Antibody Fv designs against an antitoxin

The target is an antitoxin, or possibly one domain of it: MEFVMSRIHLDQDIQPLSEFRAGVASFIKQINETRRPLVITQRGKGVAVVLDVAEYEAMQEKIELLEEMRTAEAQLAAGLGISNEDARSQVLGRIIK

The starting Fv has heavy (HC) and light (LC) chains, each numbered sequentially: VH: EVQLQQSGPVLVKPGASVKISCKASGYDFTDDNMHWVRQSNGKSLEWIGRINPEYGGTSYKHNFKDKASLTVDKSSSTAYMELHSLTSEDSAVYYCARLALDYWGQGTTLTVSS VL: QAVVTQESALTTSPGETVTLTCRSSTGEPAADLNFNWVQEKPDHLFTGLIAGTTERYPGVPARFSGSLIGDKAALTITGAQTEDEAIYFCALVIGGDYVFGGGTKLTVL

Co-folded model of the target and the binder:
Amino acid sequence: MEFVMSRIHLDQDIQPLSEFRAGVASFIKQINETRRPLVITQRGKGVAVVLDVAEYEAMQEKIELLEEMRTAEAQLAAGLGISNEDARSQVLGRIIK
Amino acid sequence: EVQLQQSGPVLVKPGASVKISCKASGYDFTDDNMHWVRQSNGKSLEWIGRINPEYGGTSYKHNFKDKASLTVDKSSSTAYMELHSLTSEDSAVYYCARLALDYWGQGTTLTVSS
Amino acid sequence: QAVVTQESALTTSPGETVTLTCRSSTGEPAADLNFNWVQEKPDHLFTGLIAGTTERYPGVPARFSGSLIGDKAALTITGAQTEDEAIYFCALVIGGDYVFGGGTKLTVL
């Protein structure tokens, strides 16, 4: 299972704070509909990223899965006397199936 | 003082292209989007498009996608709009406006006459 | 394409409160949309008044306020002055893109 983040579109997804403030409702709708992050800038620099809540939660779930996999790899390697790389392959074969 | 100074009036023939400038002063040019708007003799306003001066992203109203091209020169704090394949229907006053339309340029009158 | 509808003209008197309205054709509730208000005075003098439906720009007189009334955005001038005679444009804001209404000519007699 892979994380695939939508690419940032320069014409829509990077906006000054002033423009975000002027169109907050429609930017929230854009984020929810496209599932792409919105980068807010101030003085030409990125200062915040706004995400759809479901995308944020999906990201957290994937992080938790990857941490479970890392823990399982370490336990298997310790129990079998094998490399972490070999343990990773065995764990992936059990979880993804 | 925020000021947006536009280039002078233009008279051209149908089929020509023109480039209108908008020089910004009194603020950091890269802080805000620059918008372009036209006003036709019926007093209506049409939003043409916008450009992010720092990152170069543009957005255009659908009917202007092939008509207008927006650029900036950060070193001179100047935004440009090039208008292509002009017809008499493009005769209007064209404005630049910054920061979700808080400050407007003085307007550039474009006359397309055969 | 979205259409933004405004009153074509309104008349008021100095000291009166007047409300200009603005409605979009998107079918979305006005609370889920954002509107800007712009003033045009004689000789093409444009000034932004309100962004984000309710936020006055710095330097805009406090008598101008933006709000929602039912399914419409509203610009209210509390205690209109003769200098407020102008054309007022509403713009619907969609992801940094703008759709203008036809403008309301306000006469102050």
């Amino acid at each position: 299972m892979e994380f695939v983040m939508s690419r940032i579109h320069l014409d829509q997804d990077i906006q000054p704070l002033s423009e975000f403030r002027a169109g907050v409702a429609s930017f929230i709708k854009q984020i929810n509909e496209t599932r792409r992050p919105l980068v807010i800038t101030q003085r030409g620099k990125g200062v915040a990223v706004v995400l759809d809540v479901a995308e944020y939660e999906a990201m957290q779930e994937k992080i938790e899965l990857l941490e479970e996999m890392r823990t399982a790899e370490a336990q298997l390697a310790a129990g079998l006397g094998i490399s972490n790389e070999d343990a990773r392959s065995q764990v992936l074969g059990r979880i993804i199936k | 003082e925020v000021q947006l100074q536009q280039s002078g009036p233009v008279l051209v023939k149908p089929g020509a292209s023109v480039k209108i400038s908008c020089k910004a002063s009194g603020y950091d040019f890269t802080d805000d989007n620059m918008h372009w708007v036209r006003q036709s003799n019926g007093k209506s306003l049409e939003w043409i498009g916008r450009i992010n001066p720092e990152y170069g992203g543009t957005s255009y109203k659908h009917n202007f996608k092939d008509k207008a091209s927006l650029t900036v020169d950060k070193s001179s704090s100047t935004a440009y709009m090039e208008l292509h394949s002009l017809t008499s229907e493009d005769s209007a006053v064209y404005y630049c406006a910054r920061l979700a339309l808080d400050y407007w340029g003085q307007g550039t009158t474009l006359t397309v006459s055969s | 394409q979205a259409v933004v509808t405004q009153e074509s003209a309104l008349t008021t008197s100095p000291g009166e409160t007047v409300t200009l309205t603005c409605r979009s054709s998107t079918g979305e509730p006005a609370a889920d949309l954002n509107f800007n208000w712009v003033q045009e005075k004689p000789d093409h003098l444009f000034t932004g008044l309100i962004a984000g439906t309710t936020e006055r720009y710095p330097g805009v007189p406090a008598r101008f306020s933006g709000s929602l009334i039912g399914d419409k955005a509203a610009l209210t001038i509390t205690g209109a002055q003769t200098e407020d005679e102008a054309i007022y444009f509403c713009a619907l804001v969609i992801g940094g893109d703008y759709v203008f209404g036809g403008g309301t000519k306000l006469t102050v007699l």

All structures and binding changes here are computed, with a model judging predicted interfaces, and none is measured.

1. The swap HC R50→N is predicted to be harmful. In the starting design, this CDR-H2 arginine hydrogen-bonds to the backbone of target D11. With asparagine the complex cannot be modelled reliably, so the explanation is an inference: the short, neutral amide probably cannot reach as the long, charged arginine does.

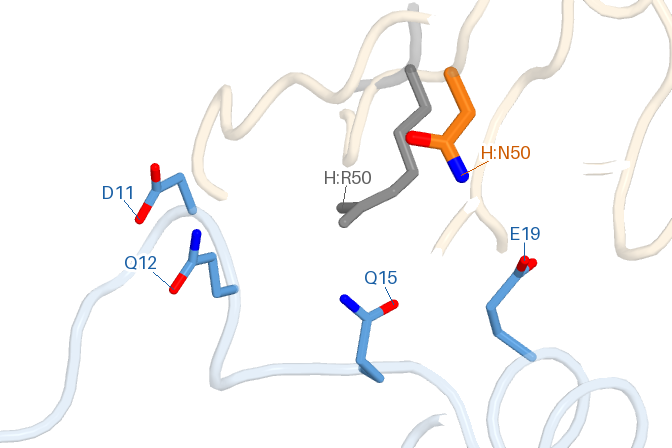
HC R50→N near target D11, Q12, Q15 and E19, with the old side chain gray, the new one orange and target residues blue. Dashes in these pictures mark polar contacts in a single prediction; the text goes by what most predictions agree on, which may be fewer bonds.

2. HC N33→Q, in CDR-H1, is predicted to be harmful. The asparagine hydrogen-bonds to target Q15 and E19 and rests against P16. Glutamine keeps the amide but adds a methylene, and yields no dependable pose. The site may be sensitive to length even when the chemistry is preserved.

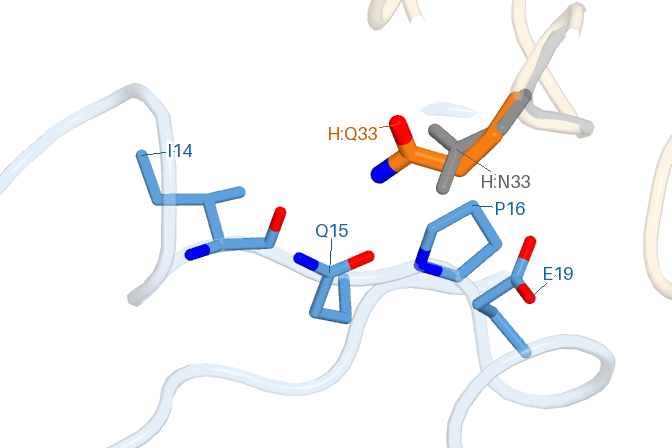
HC N33→Q laid onto the earlier design's pose, with target I14, Q15, P16 and E19.

3. For LC G52→Y, the prediction is harmful. This CDR-L2 glycine shares a main-chain hydrogen bond with target A22, while the tyrosine design has no trustworthy placement. Backbones this close plausibly leave little room for a side chain.

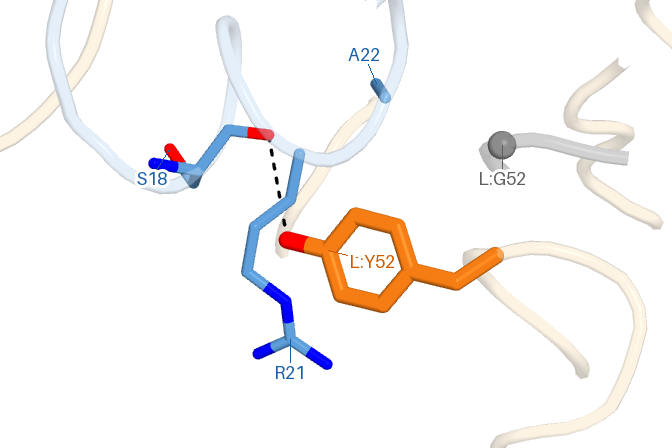
LC G52→Y beside target S18, R21 and A22.

4. LC A51→M is predicted to be very helpful, and this design becomes the incumbent, the best so far. The framework alanine touches only target A22, whereas methionine lies against both A22 and R21. Its flexible, nonpolar side chain probably covers more of the target helix, where arginine's hydrocarbon stem can offer a packing surface.

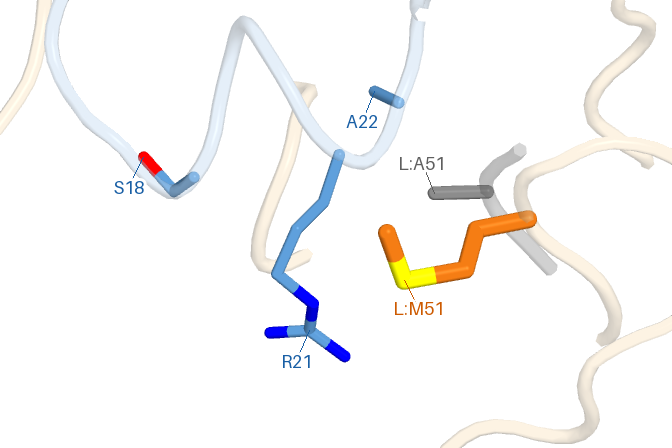
LC A51→M with target S18, R21 and A22.

5. The CDR-L2 swap LC E55→L is predicted to be harmless, with no real change, so the incumbent stays. Glutamate forms a salt bridge with target R21; leucine makes no lasting contact. HC D28 gains packing against target R43, but HC N33 loses its hydrogen bond to target E19 and LC M51 its contact with target A22. The salt bridge appears dispensable, perhaps because water competes for such charges.

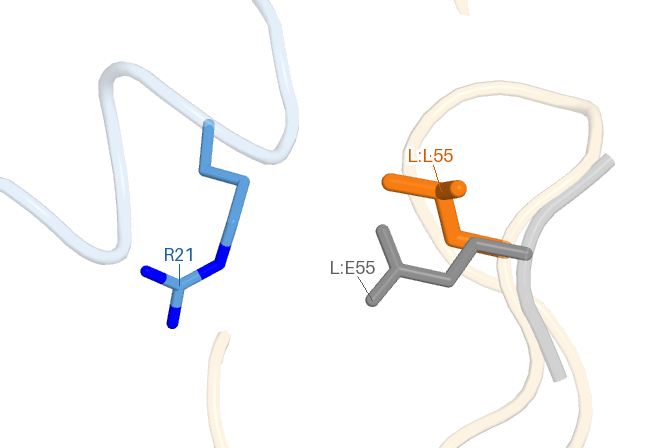
LC E55→L and target R21.

6. HC N33→R is predicted to be severely harmful. Asparagine's contacts with target Q15, P16 and E19 give way to a complex with no reliable arrangement. Although arginine could in principle pair with E19, this result and the glutamine design both suggest a space that favors a short side chain.

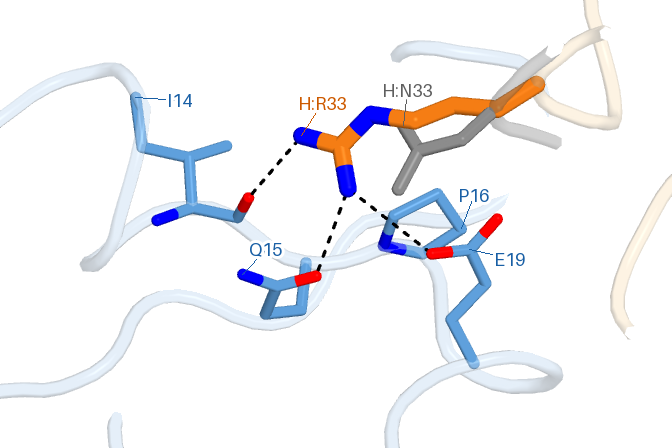
HC N33→R among target I14, Q15, P16 and E19.

7. In CDR-H2, HC T58→L is predicted to be helpful, and joins LC M51 in the incumbent. Both residues hydrogen-bond to target D11 through their main chain. Elsewhere, HC D28 comes to rest on target R43, and HC N33 trades its hydrogen bond to target E19 for packing. Leucine adds no contact itself, so the benefit may come indirectly from how the loop settles.

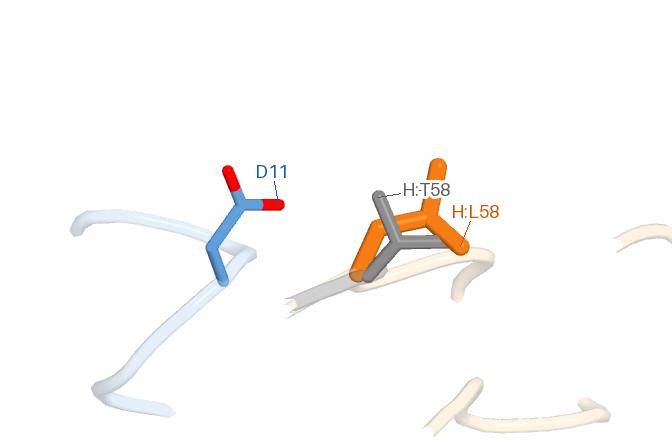
HC T58→L next to target D11.

8. HC L99→K, in CDR-H3, is predicted to be harmful. Leucine has no persistent target contact in the incumbent, while lysine touches target S18, and HC N33 regains its hydrogen bond to target E19. However, HC D28, T30 and D31 lose packing or hydrogen bonds at target R43 and G44. The weakened hold on that loop seems to outweigh the gains.

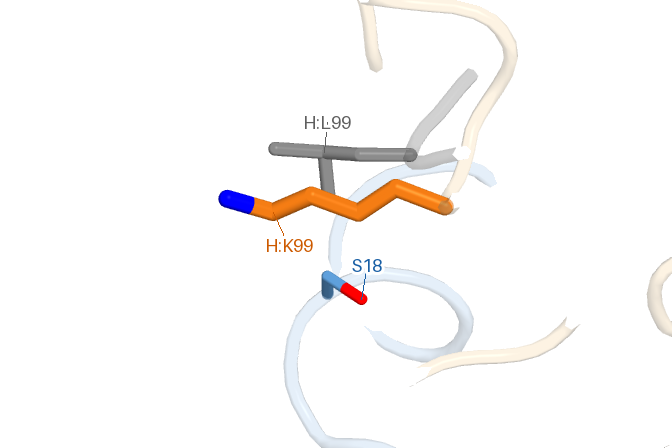
HC L99→K near target S18.

9. The prediction for HC D102→A is harmless, essentially a tie, and the swap is not kept. Neither side chain at this CDR-H3 position steadily engages the target. HC D32 loses its hydrogen bond to target S18, but gains packing on P16 and no longer sits close to the like charge of target E19. These shifts may cancel.

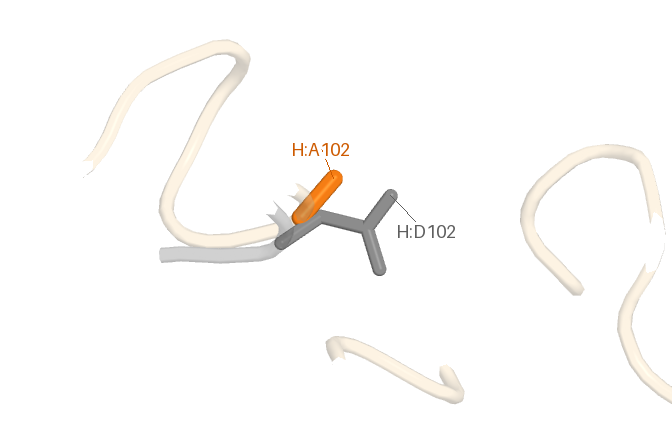
HC D102→A, with no target residue close enough to draw.

10. HC L101→G, also in CDR-H3, is predicted to be helpful and enters the incumbent. Neither residue keeps a contact with the target. The close approach between negatively charged HC D32 and target E19 disappears, this time with the hydrogen bond to target S18 intact. Relief of repulsion is a possible cause, though the contacts do not show how glycine brings it about.

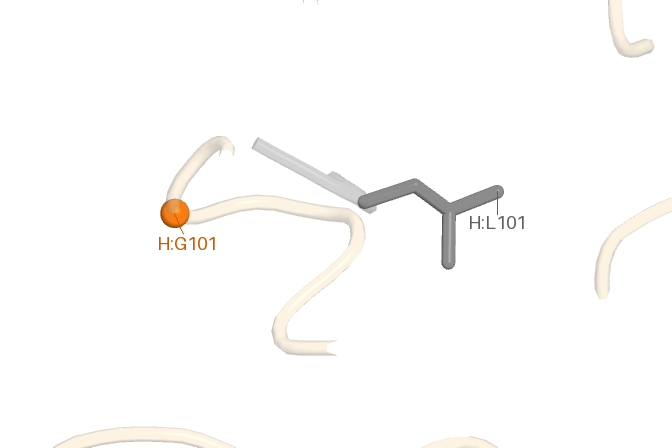
HC L101→G with the old binder laid onto the new pose and no target residue close enough to draw.

11. LC G96→E is predicted to be strongly harmful. The CDR-L3 glycine only grazes target E19 and F27; glutamate instead hydrogen-bonds and packs with target Q12. Meanwhile HC T30 loses its main-chain bond to target G44, and LC E28 and V93 lose packing on target K29 and G23. Accommodating a larger, charged residue seems to disturb both chains' fit.

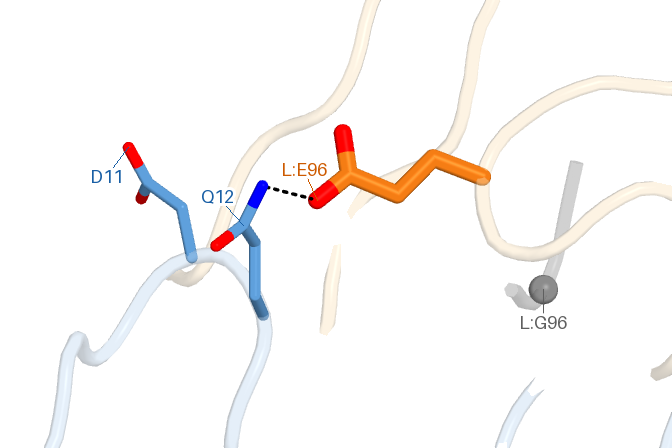
LC G96→E near target D11 and Q12, with the old binder laid onto the new pose.

12. Trimming CDR-L1 with LC N34→A is predicted to be harmful. Asparagine packs against target A22, G23 and A25 and hydrogen-bonds to the backbone of V24 and A25. Alanine, lacking the amide, retains only the G23 contact, which likely explains the cost. LC G52 recovers its main-chain bond to target A22, but HC D32 again lies near target E19.

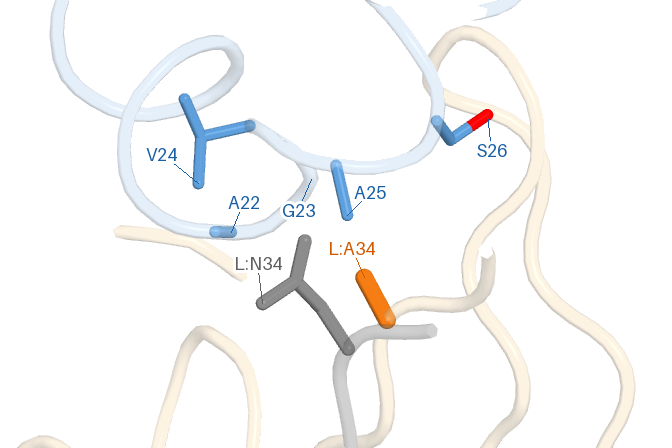
LC N34→A along target A22, G23, V24, A25 and S26.

13. HC D31→M is predicted to be harmful. The CDR-H1 aspartate lies against target R43 and hydrogen-bonds to its backbone, whereas methionine merely brushes target P16 and G44. HC D28 and T30 also lose their hold on target R43 and G44. A short acidic residue evidently suits this arginine-bearing loop better and may steady its neighbors.

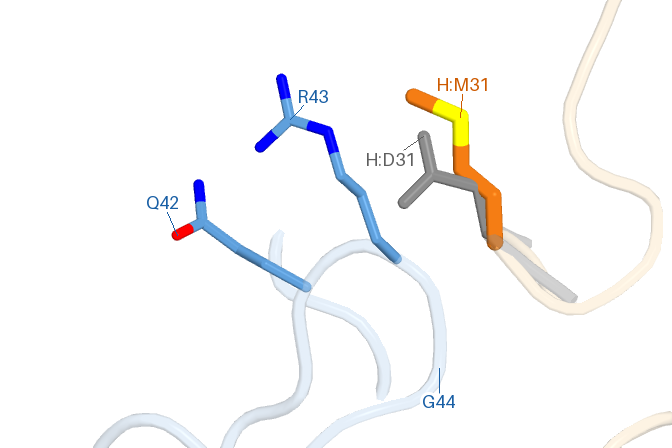
HC D31→M beside target Q42, R43 and G44.

14. With HC G57→H, the predicted effect is harmful. The CDR-H2 glycine scarcely meets target L10 and D11, while histidine packs on both and on I14, and hydrogen-bonds to the L10 backbone. Yet HC Y55 loses contact with target T41, HC L58 loses its bond to target D11, and HC D32 nears target E19. The added bulk probably displaces more valuable interactions.

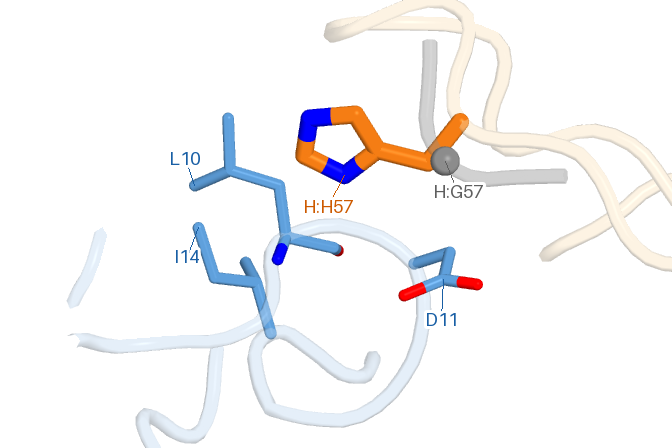
HC G57→H against target L10, D11 and I14.

15. HC T30→S, in CDR-H1, is predicted to be harmless, leaving binding about level and the incumbent in place. Threonine hydrogen-bonds to the backbones of target R43 and G44. Serine keeps only the main-chain bond to G44, which suggests that the R43 bond contributes little.

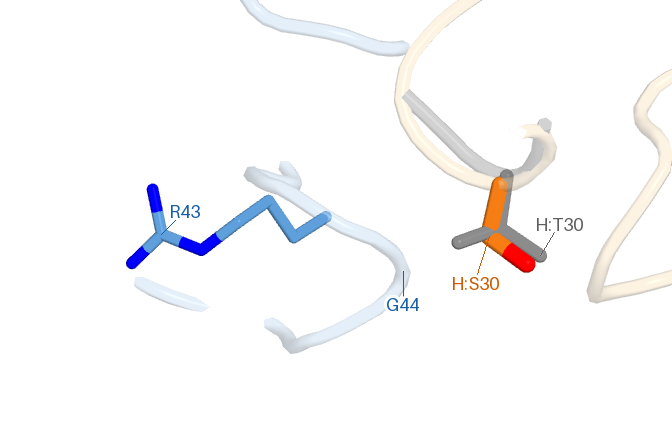
HC T30→S with target R43 and G44.

16. The swap LC G52→V is predicted to be harmful. In the incumbent, glycine only skims target R21 and A22, and valine adds just a faint touch on V24. LC E28 and N34 lose packing on target K29 and A22, respectively. As with tyrosine, a side chain here may keep the light chain from seating against the helix.

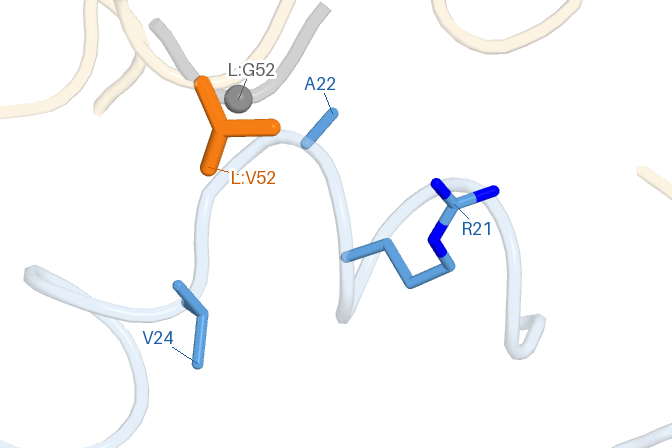
LC G52→V near target R21, A22 and V24.

17. HC G57→R is predicted to be very harmful. Glycine lightly touches target L10 and D11; arginine only grazes D11 and forms no salt bridge. HC R50 loses its bond to the target D11 backbone, and HC Y55 its packing on target T41 and G44. Like histidine, arginine seems to unsettle the surrounding CDR-H2 contacts.

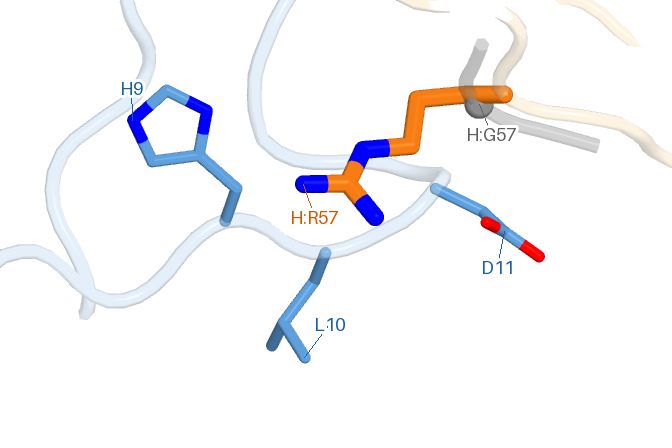
HC G57→R near target H9, L10 and D11.

The best design carries LC A51→M + HC T58→L + HC L101→G. It is predicted to bind far better than the start, with moderate confidence in the modelled interface. Its sequence is: VH: EVQLQQSGPVLVKPGASVKISCKASGYDFTDDNMHWVRQSNGKSLEWIGRINPEYGGLSYKHNFKDKASLTVDKSSSTAYMELHSLTSEDSAVYYCARLAGDYWGQGTTLTVSS VL: QAVVTQESALTTSPGETVTLTCRSSTGEPAADLNFNWVQEKPDHLFTGLIMGTTERYPGVPARFSGSLIGDKAALTITGAQTEDEAIYFCALVIGGDYVFGGGTKLTVL

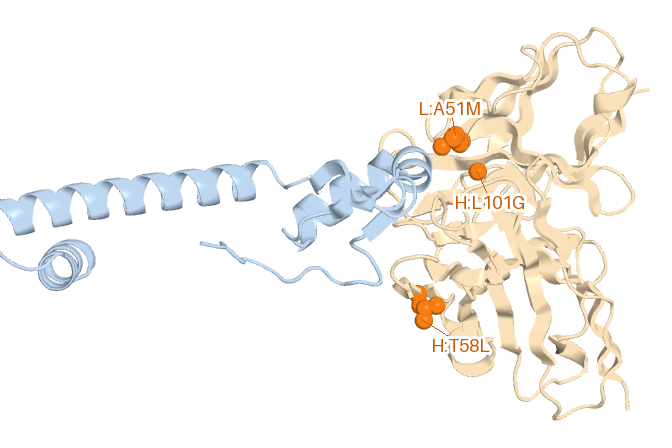
The final complex, with the target pale blue, the binder pale orange and side chains that differ from the start as orange spheres.

The predictions favor a binder that holds three regions of this target. Along the helical stretch from S18 to K29, they favor flexible nonpolar packing at LC 51 against target R21 and A22, and asparagine at LC 34 to bond with the target backbone. Around target D11 to P16, they favor long arginine at HC 50 and short asparagine at HC 33. At the target's R43–G44 loop, they favor aspartate at HC 31, with either threonine or serine at HC 30. HC H35 and LC Y98 hydrogen-bond to target E19, and HC Y55 packs on target I14, T41 and G44, but these positions are untested.

Leucine at HC 58 and glycine at HC 101 are favored too, apparently indirectly, while the LC E55 salt bridge seems optional. The changes to avoid are longer side chains at HC 33, lysine at HC 99, and added bulk at the glycines LC 52, LC 96 and HC 57, where any new contact tends to cost established ones.